Reading a Minibinder Interface One Mutation at a Time

The target is a Mu transposase domain-containing protein from Aeromonas, and the sequence used here may be a single domain of it.

Target sequence: MWQRFEQERTTLRPLAARFNGYVERELRVDSTCLIHFDRNTYSVDSRYAHRHVTARVFADRLQVYAQSELIAEHPRQFGRDKTQFDPWHYLGLLEHKPGALRHGAPFKEWVLPPALSRLQQQLLSRKGGDRDMVKLLLAARQDGLDLLEQACQQVLLLGGSSAELVLNHLQRLRRPVEVPQLHAQVVPLAQPPQANCQRYDSLLPGGQHVSR

The starting design, a minibinder of 63 residues: GLSLLEQFLERLREFKDKNGSVTLEDAERLFLEFMKEKGIYDKERIKKKFEIYKFFYYLFFYD

A model of the two together, with the target as the first chain:
């Protein structure tokens, strides 16, 4: 039933104001992490492949929900045969095939910050560099590219180029000042950023709202 | 309905099943044939479109 639509109408009853509503569509995510709407395709996180999701189709954008959680948002595309990628949606697939990072349309136009980009070029010249780069990006999914960029800057200034050094610096930047090392690692249950749609939503917005 | 992307990926899978493997060169050749079947003959357009399919080739078929 159109519960949300009726609520908006009731709220606006005194004046017949224009509604900026949406239409819901249930869509299946294909094996390539894409949903199909109106002859165009839009990515969602790879963990939703083969599942059903709900699209809220607005005039200018498309929001995708799994149950009640917003999992993707894209500008609406018009015409046909256009694909809207979000690079963050494909990182999970790269854990087993890290070399695809260098060959991918989802990542081709992704502009990385300068220090991370320089580090990437150094990593890619070495055996296992693609895997290392994917590890860094997966870690940044939680902390964001800005914090990862700071870690990269510090490592490069010290003359380093190892992903392990960057991850160590990233851990230090994430911790509160003067917090004992044991504090941040004690309770595994405190890590489910509560990537859920409960009333106590996750406090870790890291770009991909519900990813861990 | 399958999307054009999924249709092509199925063609790659069929080729791999019949021939034991599918190389990037095989995928490029098969993509050219696939695009011609769809009425697209401009090699520069085909090359540009292949970049999307190339990513999924590396994900699903490259070992």
């Amino acid at each position: 039933m159109w519960q949300r639509f009726e609520q908006e109408r009731t709220t606006l009853r005194p004046l017949a104001a224009r509604f900026n509503g949406y239409v819901e569509r249930e869509l299946r995510v294909d094996s390539t992490c894409l949903i199909h709407f109106d002859r165009n395709t839009y990515s969602v996180d790879s963990r939703y492949a083969h599942r059903h999701v709900t699209a809220r189709v607005f005039a200018d954008r498309l929001q995708v929900y799994a149950q009640s959680e917003l999992i993707a948002e894209h500008p609406r595309q018009f015409g046909r045969d256009k694909t809207q990628f979000d690079p963050w949606h494909y990182l999970g697939l790269l854990e087993h095939k890290p070399g695809a990072l260098r060959h991918g349309a989802p990542f081709k136009e992704w502009v990385l910050p300068p220090a991370l980009s320089r580090l990437q070029q150094q990593l890619l010249s070495r055996k296992g560099g693609d895997r290392d780069m994917v590890k860094l990006l997966l870690a940044a999914r939680q902390d964001g590219l800005d914090l990862l960029e700071q870690a990269c800057q510090q490592v490069l200034l010290l003359g380093g180029s190892s992903a392990e050094l960057v991850l160590n610096h990233l851990q230090r930047l994430r911790r509160p000042v003067e917090v004992p090392q044991l504090h941040a690692q004690v309770v595994p249950l405190a890590q489910p950023p509560q990537a859920n749609c409960q009333r106590y939503d996750s406090l870790l917005p890291g770009g991909q709202h519900v990813s861990r | 309905g399958l999307s054009l992307l999924e249709q092509f990926l199925e063609r790659l899978r069929e080729f791999k099943d019949k021939n034991g493997s599918v190389t990037l060169e095989d995928a490029e050749r098969l993509f050219l044939e696939f695009m011609k079947e769809k009425g697209i003959y401009d090699k520069e357009r085909i090359k540009k479109k292949f970049e999307i399919y190339k990513f999924f080739y590396y994900l699903f078929f490259y070992d």

The binding site combines the target's D30, S31 and T32 with F85 and a largely helical stretch from Y90 to K108. The binder's first helix sets L5 against target T32 and E6 against target D30. Its third helix presents I52, F55, F56, Y58 and L59 to the wider site, and its tail, Y62 and D63, meets target K97.

All structures here are predicted, and every effect on binding is judged from the scores of those modelled interfaces, not from measurement. Each step mutates the best binder so far, called the parent, and is compared with it.

1. What happens when the starting design takes E6A and F55R? Prediction: affinity is far lower, and the variant has no reliable placement on the target. In the parent, binder F55 lies among the target's Y90, L94, A100, G104, P106 and F107, a mostly nonpolar pocket that probably suits a charged arginine poorly. E6A removes an acid from beside target D30, but its own effect cannot be separated. The parent stays.

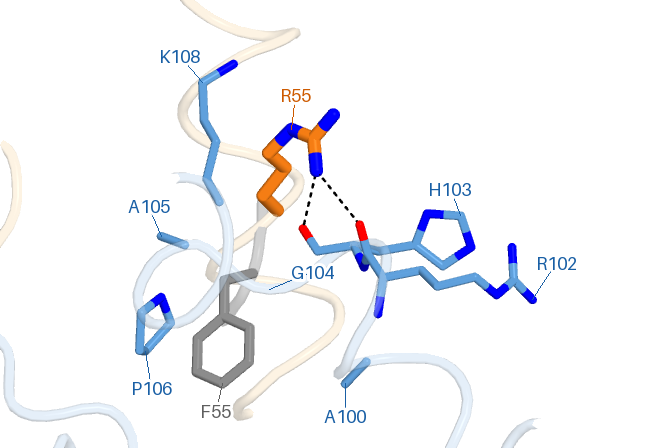
F55R near target A100, G104 and P106, with the old side chain gray, the new one orange and the target's residues blue. Here and below, any dashes link polar atoms that lie close in one sampled model; only those that persist from model to model count as bonds in the text.

2. How does the binder fare with E6L, F55Y and L59Y? Prediction: the trio greatly destabilizes the complex, leaving the binding mode uncertain. Tyrosine keeps the ring of binder F55 but adds a hydroxyl that needs room and a partner. It is also bulkier than binder L59, which rests on target L93. Crowding at either place is plausible, while the part played by E6L, beside target D30, is unknown. None is kept.

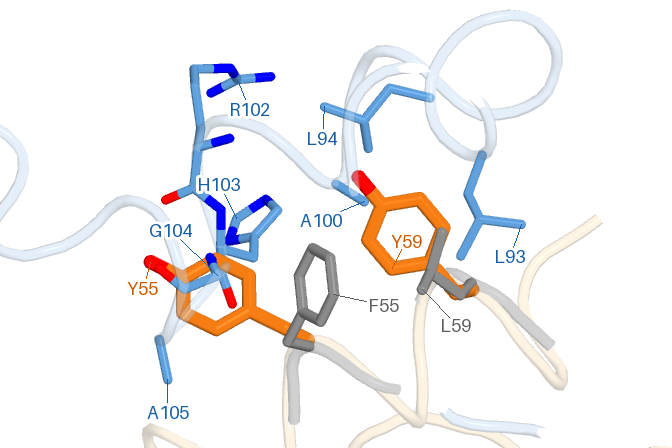
F55Y and L59Y, laid onto the parent's pose, near target L93, L94 and A100.

3. What comes of L5V, E51Q and F56K? Prediction: binding is severely impaired, and no trustworthy arrangement emerges. The parent's F56 spans the target's T32, F85 and Y90, and lysine would replace that flat, nonpolar face with a flexible, charged chain. Valine also shortens binder L5, which leans on target T32, and glutamine neutralizes binder E51, which only grazes target A105 and K108. Losing the ring is a likely cause, though not an isolated one. The parent stands.

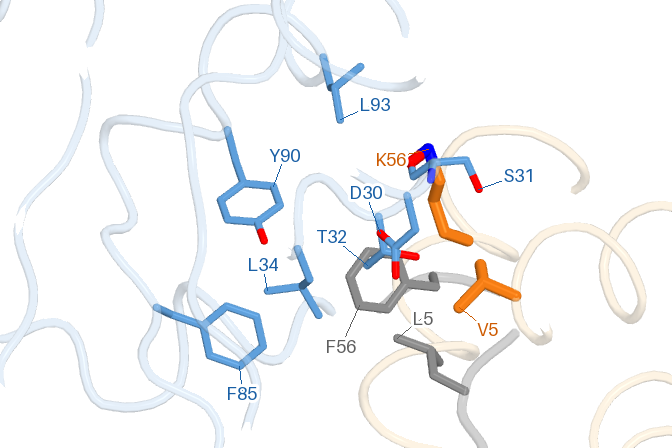
F56K and L5V with target T32, F85 and Y90.

4. And if the mutations are E51R and F56R? Prediction: this variant is far inferior by the score, again without a dependable pose. Arginine at binder position 56 would bring a charge to the rings of target F85 and Y90, and at 51 it would put a positive group near target K108. Either could be costly, and both are dropped.

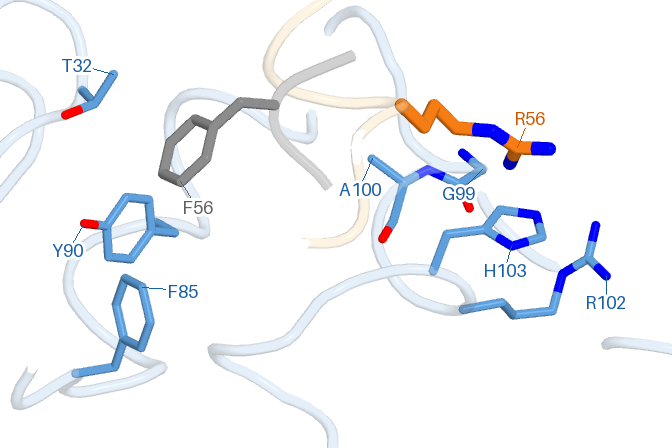
F56R, laid onto the parent's pose, near target T32, F85 and Y90.

5. What do G1S and Y58E do? Prediction: affinity is much higher. Binder Y58 lay against target A100 and H103, whereas E58 only brushes target K97. The new S1 lightly touches target R28, where glycine had no lasting contact. Elsewhere, binder E51 gains a salt bridge to target K108. An acid may suit this lysine-bearing edge of the site better than a large ring does, but the two mutations share the credit. This variant becomes the parent.

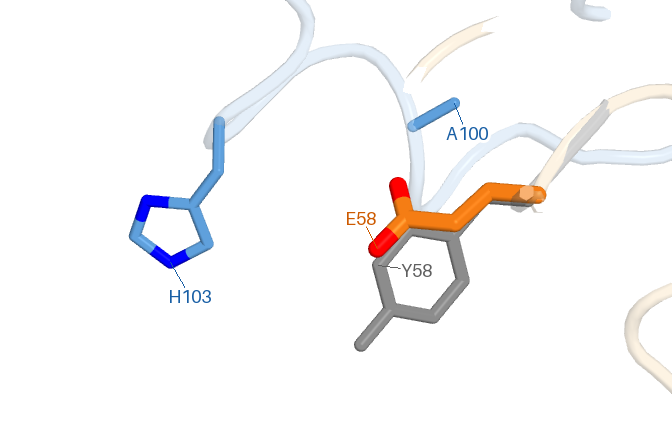
Y58E beside target A100 and H103.

6. Where do R29S and E58Y take the new parent? Prediction: they are expected to reduce affinity sharply. The restored tyrosine returns to target A100 and H103, while binder position 29 has no steady contact with either side chain. This supports a preference for glutamate at 58, although R29S could act through the binder's fold. Regaining a contact evidently need not improve a design. E58 and R29 remain.

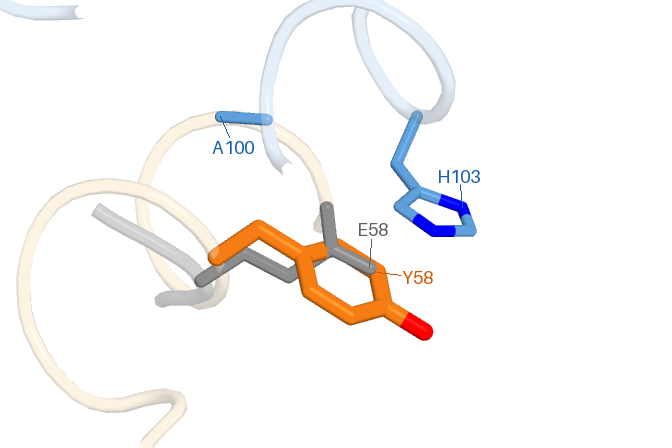
E58Y with target A100 and H103.

7. What is the effect of K49E with F56V? Prediction: the complex is strongly destabilized. Reversing the charge at binder position 49 removes its salt bridge to target D81. Valine at 56 still reaches target T32 but loses F85 and Y90, presumably because it is too short. The binder shifts: its L4 meets target D81, its L5 moves from target T32 to L34, and its E6 leaves target D30. These new contacts apparently do not cover the losses, and the parent is retained.

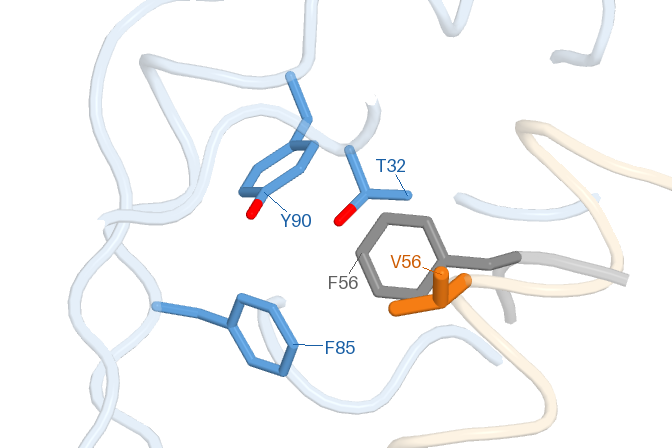
F56V with target T32, F85 and Y90.

8. How do L9P, E51R and F55I work together? Prediction: binding is heavily impaired, with no credible placement. Proline at binder position 9, at the fringe of target T32, may break the first helix. Arginine at 51 cannot keep the salt bridge to target K108. Isoleucine at 55 is nonpolar but lacks the broad ring that meets target Y90, P106 and F107. With three plausible causes, none can be singled out, and all three mutations are discarded.

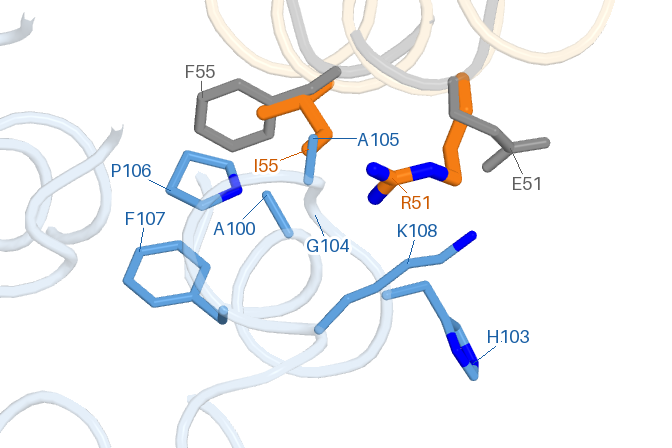
F55I and E51R, laid onto the parent's pose, near target P106, F107 and K108.

9. What follows from L5Y, E6R and L59Q? Prediction: affinity falls steeply, and the model cannot place the binder with confidence. Arginine might seem a natural partner for target D30, but it replaces a glutamate that hydrogen-bonds to target S31 in this parent. Meanwhile, tyrosine adds bulk beside target T32, and glutamine puts a polar amide where binder L59 meets target L93 and K97. The charge swap cannot be judged alone. Nothing carries forward.

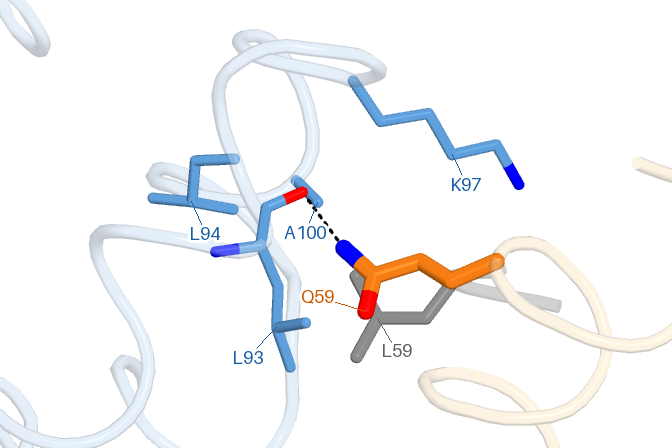
L59Q with target L93, L94, K97 and A100.

10. What about F56H and Y62D? Prediction: the variant scores far below the parent. Binder H56 keeps target T32 and F85 and adds L34, but loses Y90. Binder D62 only skims target K97, without the backbone hydrogen bond that Y62 made. Binder L59 and F60 pick up contacts, while F55 loses target A100. The smaller, more polar ring may fill the space at 56 less well, though the tail could also be responsible. The parent is unchanged.

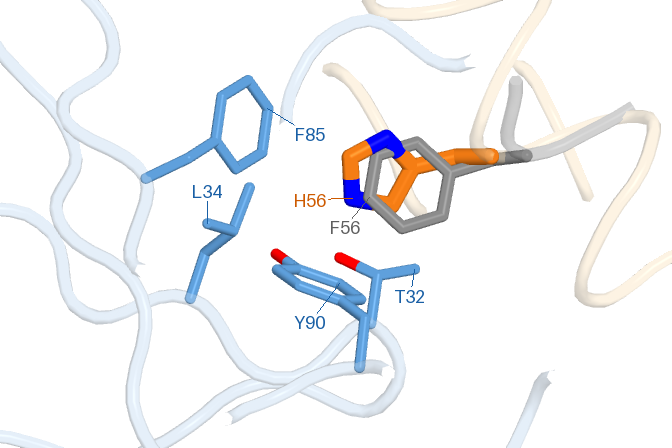
F56H among target T32, L34, F85 and Y90.

11. How does the design respond to L2P, L5F and E6Q? Prediction: a large drop in affinity is expected. Binder position 2 has no stable contact before or after, and F5 still rests on target T32. Q6, however, leaves target D30 and S31 and only grazes H50. The pose moves, separating binder F56 from target F85 and breaking the salt bridge from binder K49 to target D81, with a few new contacts elsewhere. Changes around the first helix thus seem able to unsettle the third. These are not kept.

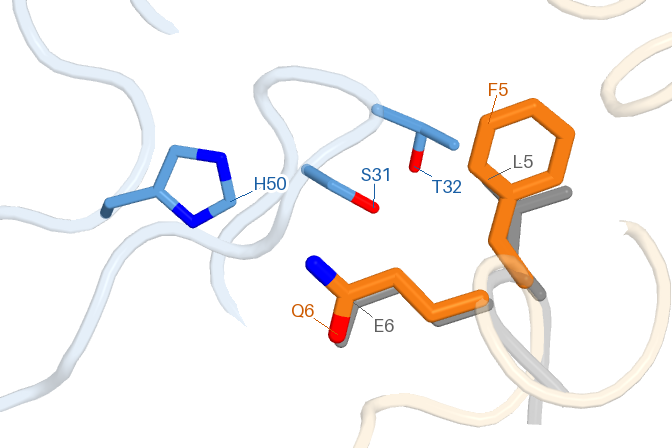
E6Q and L5F, with the old binder laid onto the new pose, near target S31, T32 and H50.

12. What results from E6H, F55E and Y62M? Prediction: the complex is much less stable, and its geometry is unresolved. Glutamate at binder position 55 would bury a charge beside target Y90, P106 and F107, a likely penalty. The other mutations alter residues that hydrogen-bond to target S31 and K97, and may contribute. The parent holds.

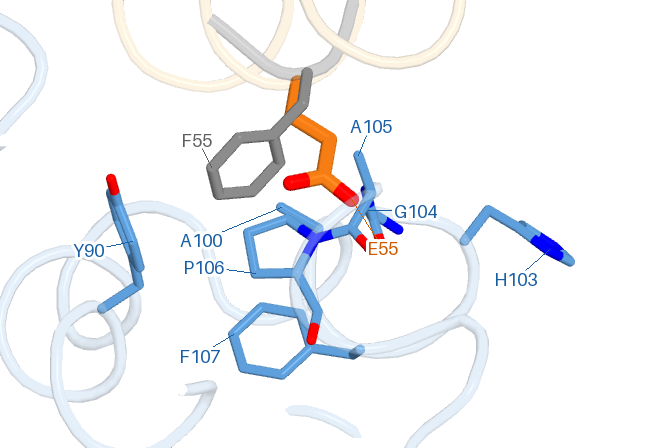
F55E, laid onto the parent's pose, near target Y90, P106 and F107.

13. What do S1G and F60L bring? Prediction: affinity is far lower. The binder loses only faint contacts, from S1 to target R28 and from F60 to target S31 and T32, and its F55 even gains target L94. The contacts do not explain so large a fall. S1 and F60 both stay.

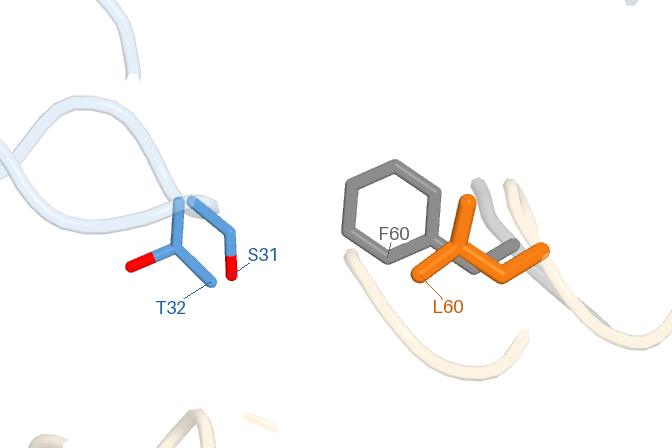
F60L near target S31 and T32.

14. How do L5T and L59I compare with the parent? Prediction: affinity is about the same. Binder T5 still meets target T32, and I59 keeps target L93 while releasing K97. Binder S3 gains a hydrogen bond to target D30 and contact with H36, as the salt bridge from binder K49 to target D81 disappears. Gains and losses may cancel, and both positions appear to tolerate these compact substitutes. With no advantage, the parent is kept.

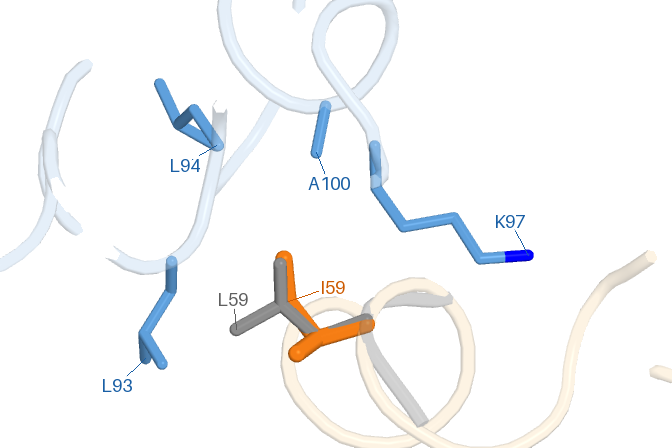
L59I with target L93, L94, K97 and A100.

15. What happens with E6L, F31H and Y62K? Prediction: they improve binding. Binder L6 stays against target D30, giving up the hydrogen bonds to target S31 but ending the close approach of two negative charges. Binder K62 preserves the backbone hydrogen bond to target K97, and binder position 31 remains out of steady contact. Relief of repulsion is a reasonable inference, but it is not isolated, and E6L did not rescue the variant in step 2. All three mutations enter the new parent.

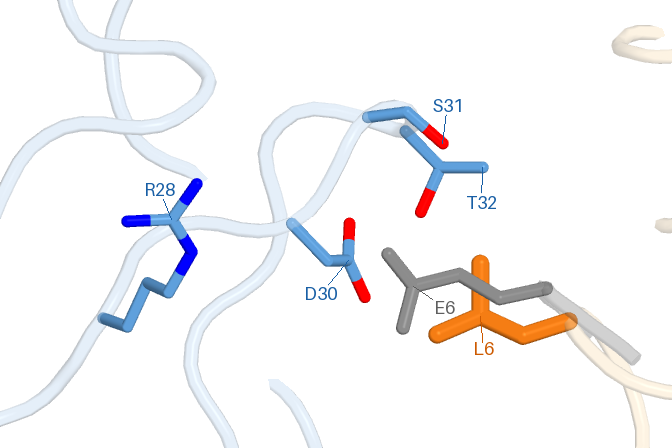
E6L beside target R28, D30, S31 and T32.

16. What is the outcome of L5M, E58W and D63I? Prediction: binding is substantially impaired. In this parent, binder E58 hydrogen-bonds to the backbone of target A100. Tryptophan loses that bond, although it lies against target G99 and A100 and makes a backbone hydrogen bond to K97. Binder M5 keeps target T32, I63 loses a slight touch on target K97, and L59 gains contact with that lysine. As in step 6, a large ring at 58 accompanies a loss, though again with other changes. The parent stays.

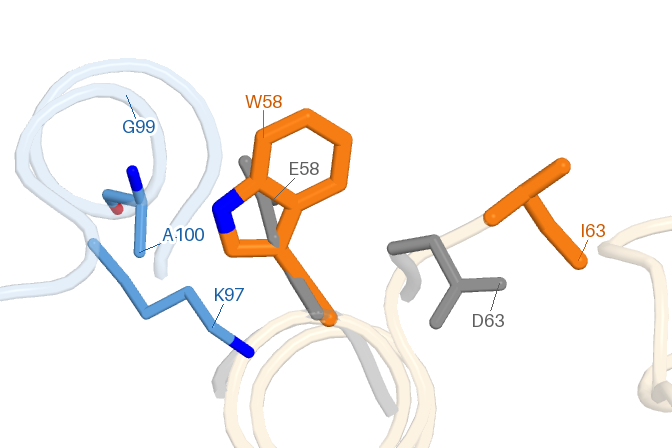
E58W and D63I near target K97, G99 and A100.

The best design is the one from step 15, carrying G1S, E6L, F31H, Y58E and Y62K. It is far superior to the start by the score, and its interface is predicted with confidence.

Final sequence: SLSLLLQFLERLREFKDKNGSVTLEDAERLHLEFMKEKGIYDKERIKKKFEIYKFFYELFFKD

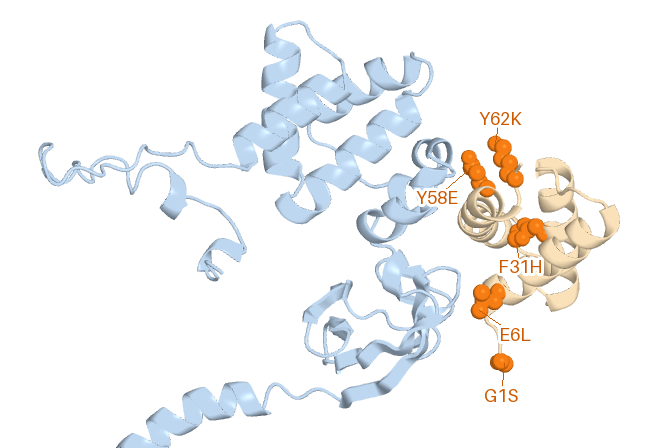
The whole final complex, with the target pale blue, the binder pale orange and the side chains that differ from the start as orange spheres.

What does this target want from a binder? The predictions favor a nonpolar core on the third helix: F55 in the pocket formed by target Y90, A100, G104, P106 and F107, and F56 across target T32, F85 and Y90. Every variant that replaces either phenylalanine scores far worse, though each carries other mutations too. Beside them, binder I52 covers target F85, and leucine or isoleucine at 59 covers target L93.

Around that core, the models favor glutamate at binder position 58 by the backbone of target A100, leucine or threonine at 5 against target T32, and leucine at 6 against target D30. The best design also pairs binder R45 and K49 with target D81, and holds target K97 through a backbone hydrogen bond from position 62. The predictions argue against charged, more polar or smaller side chains at 55 and 56, against large rings at 58, and, more tentatively, against an acid facing target D30.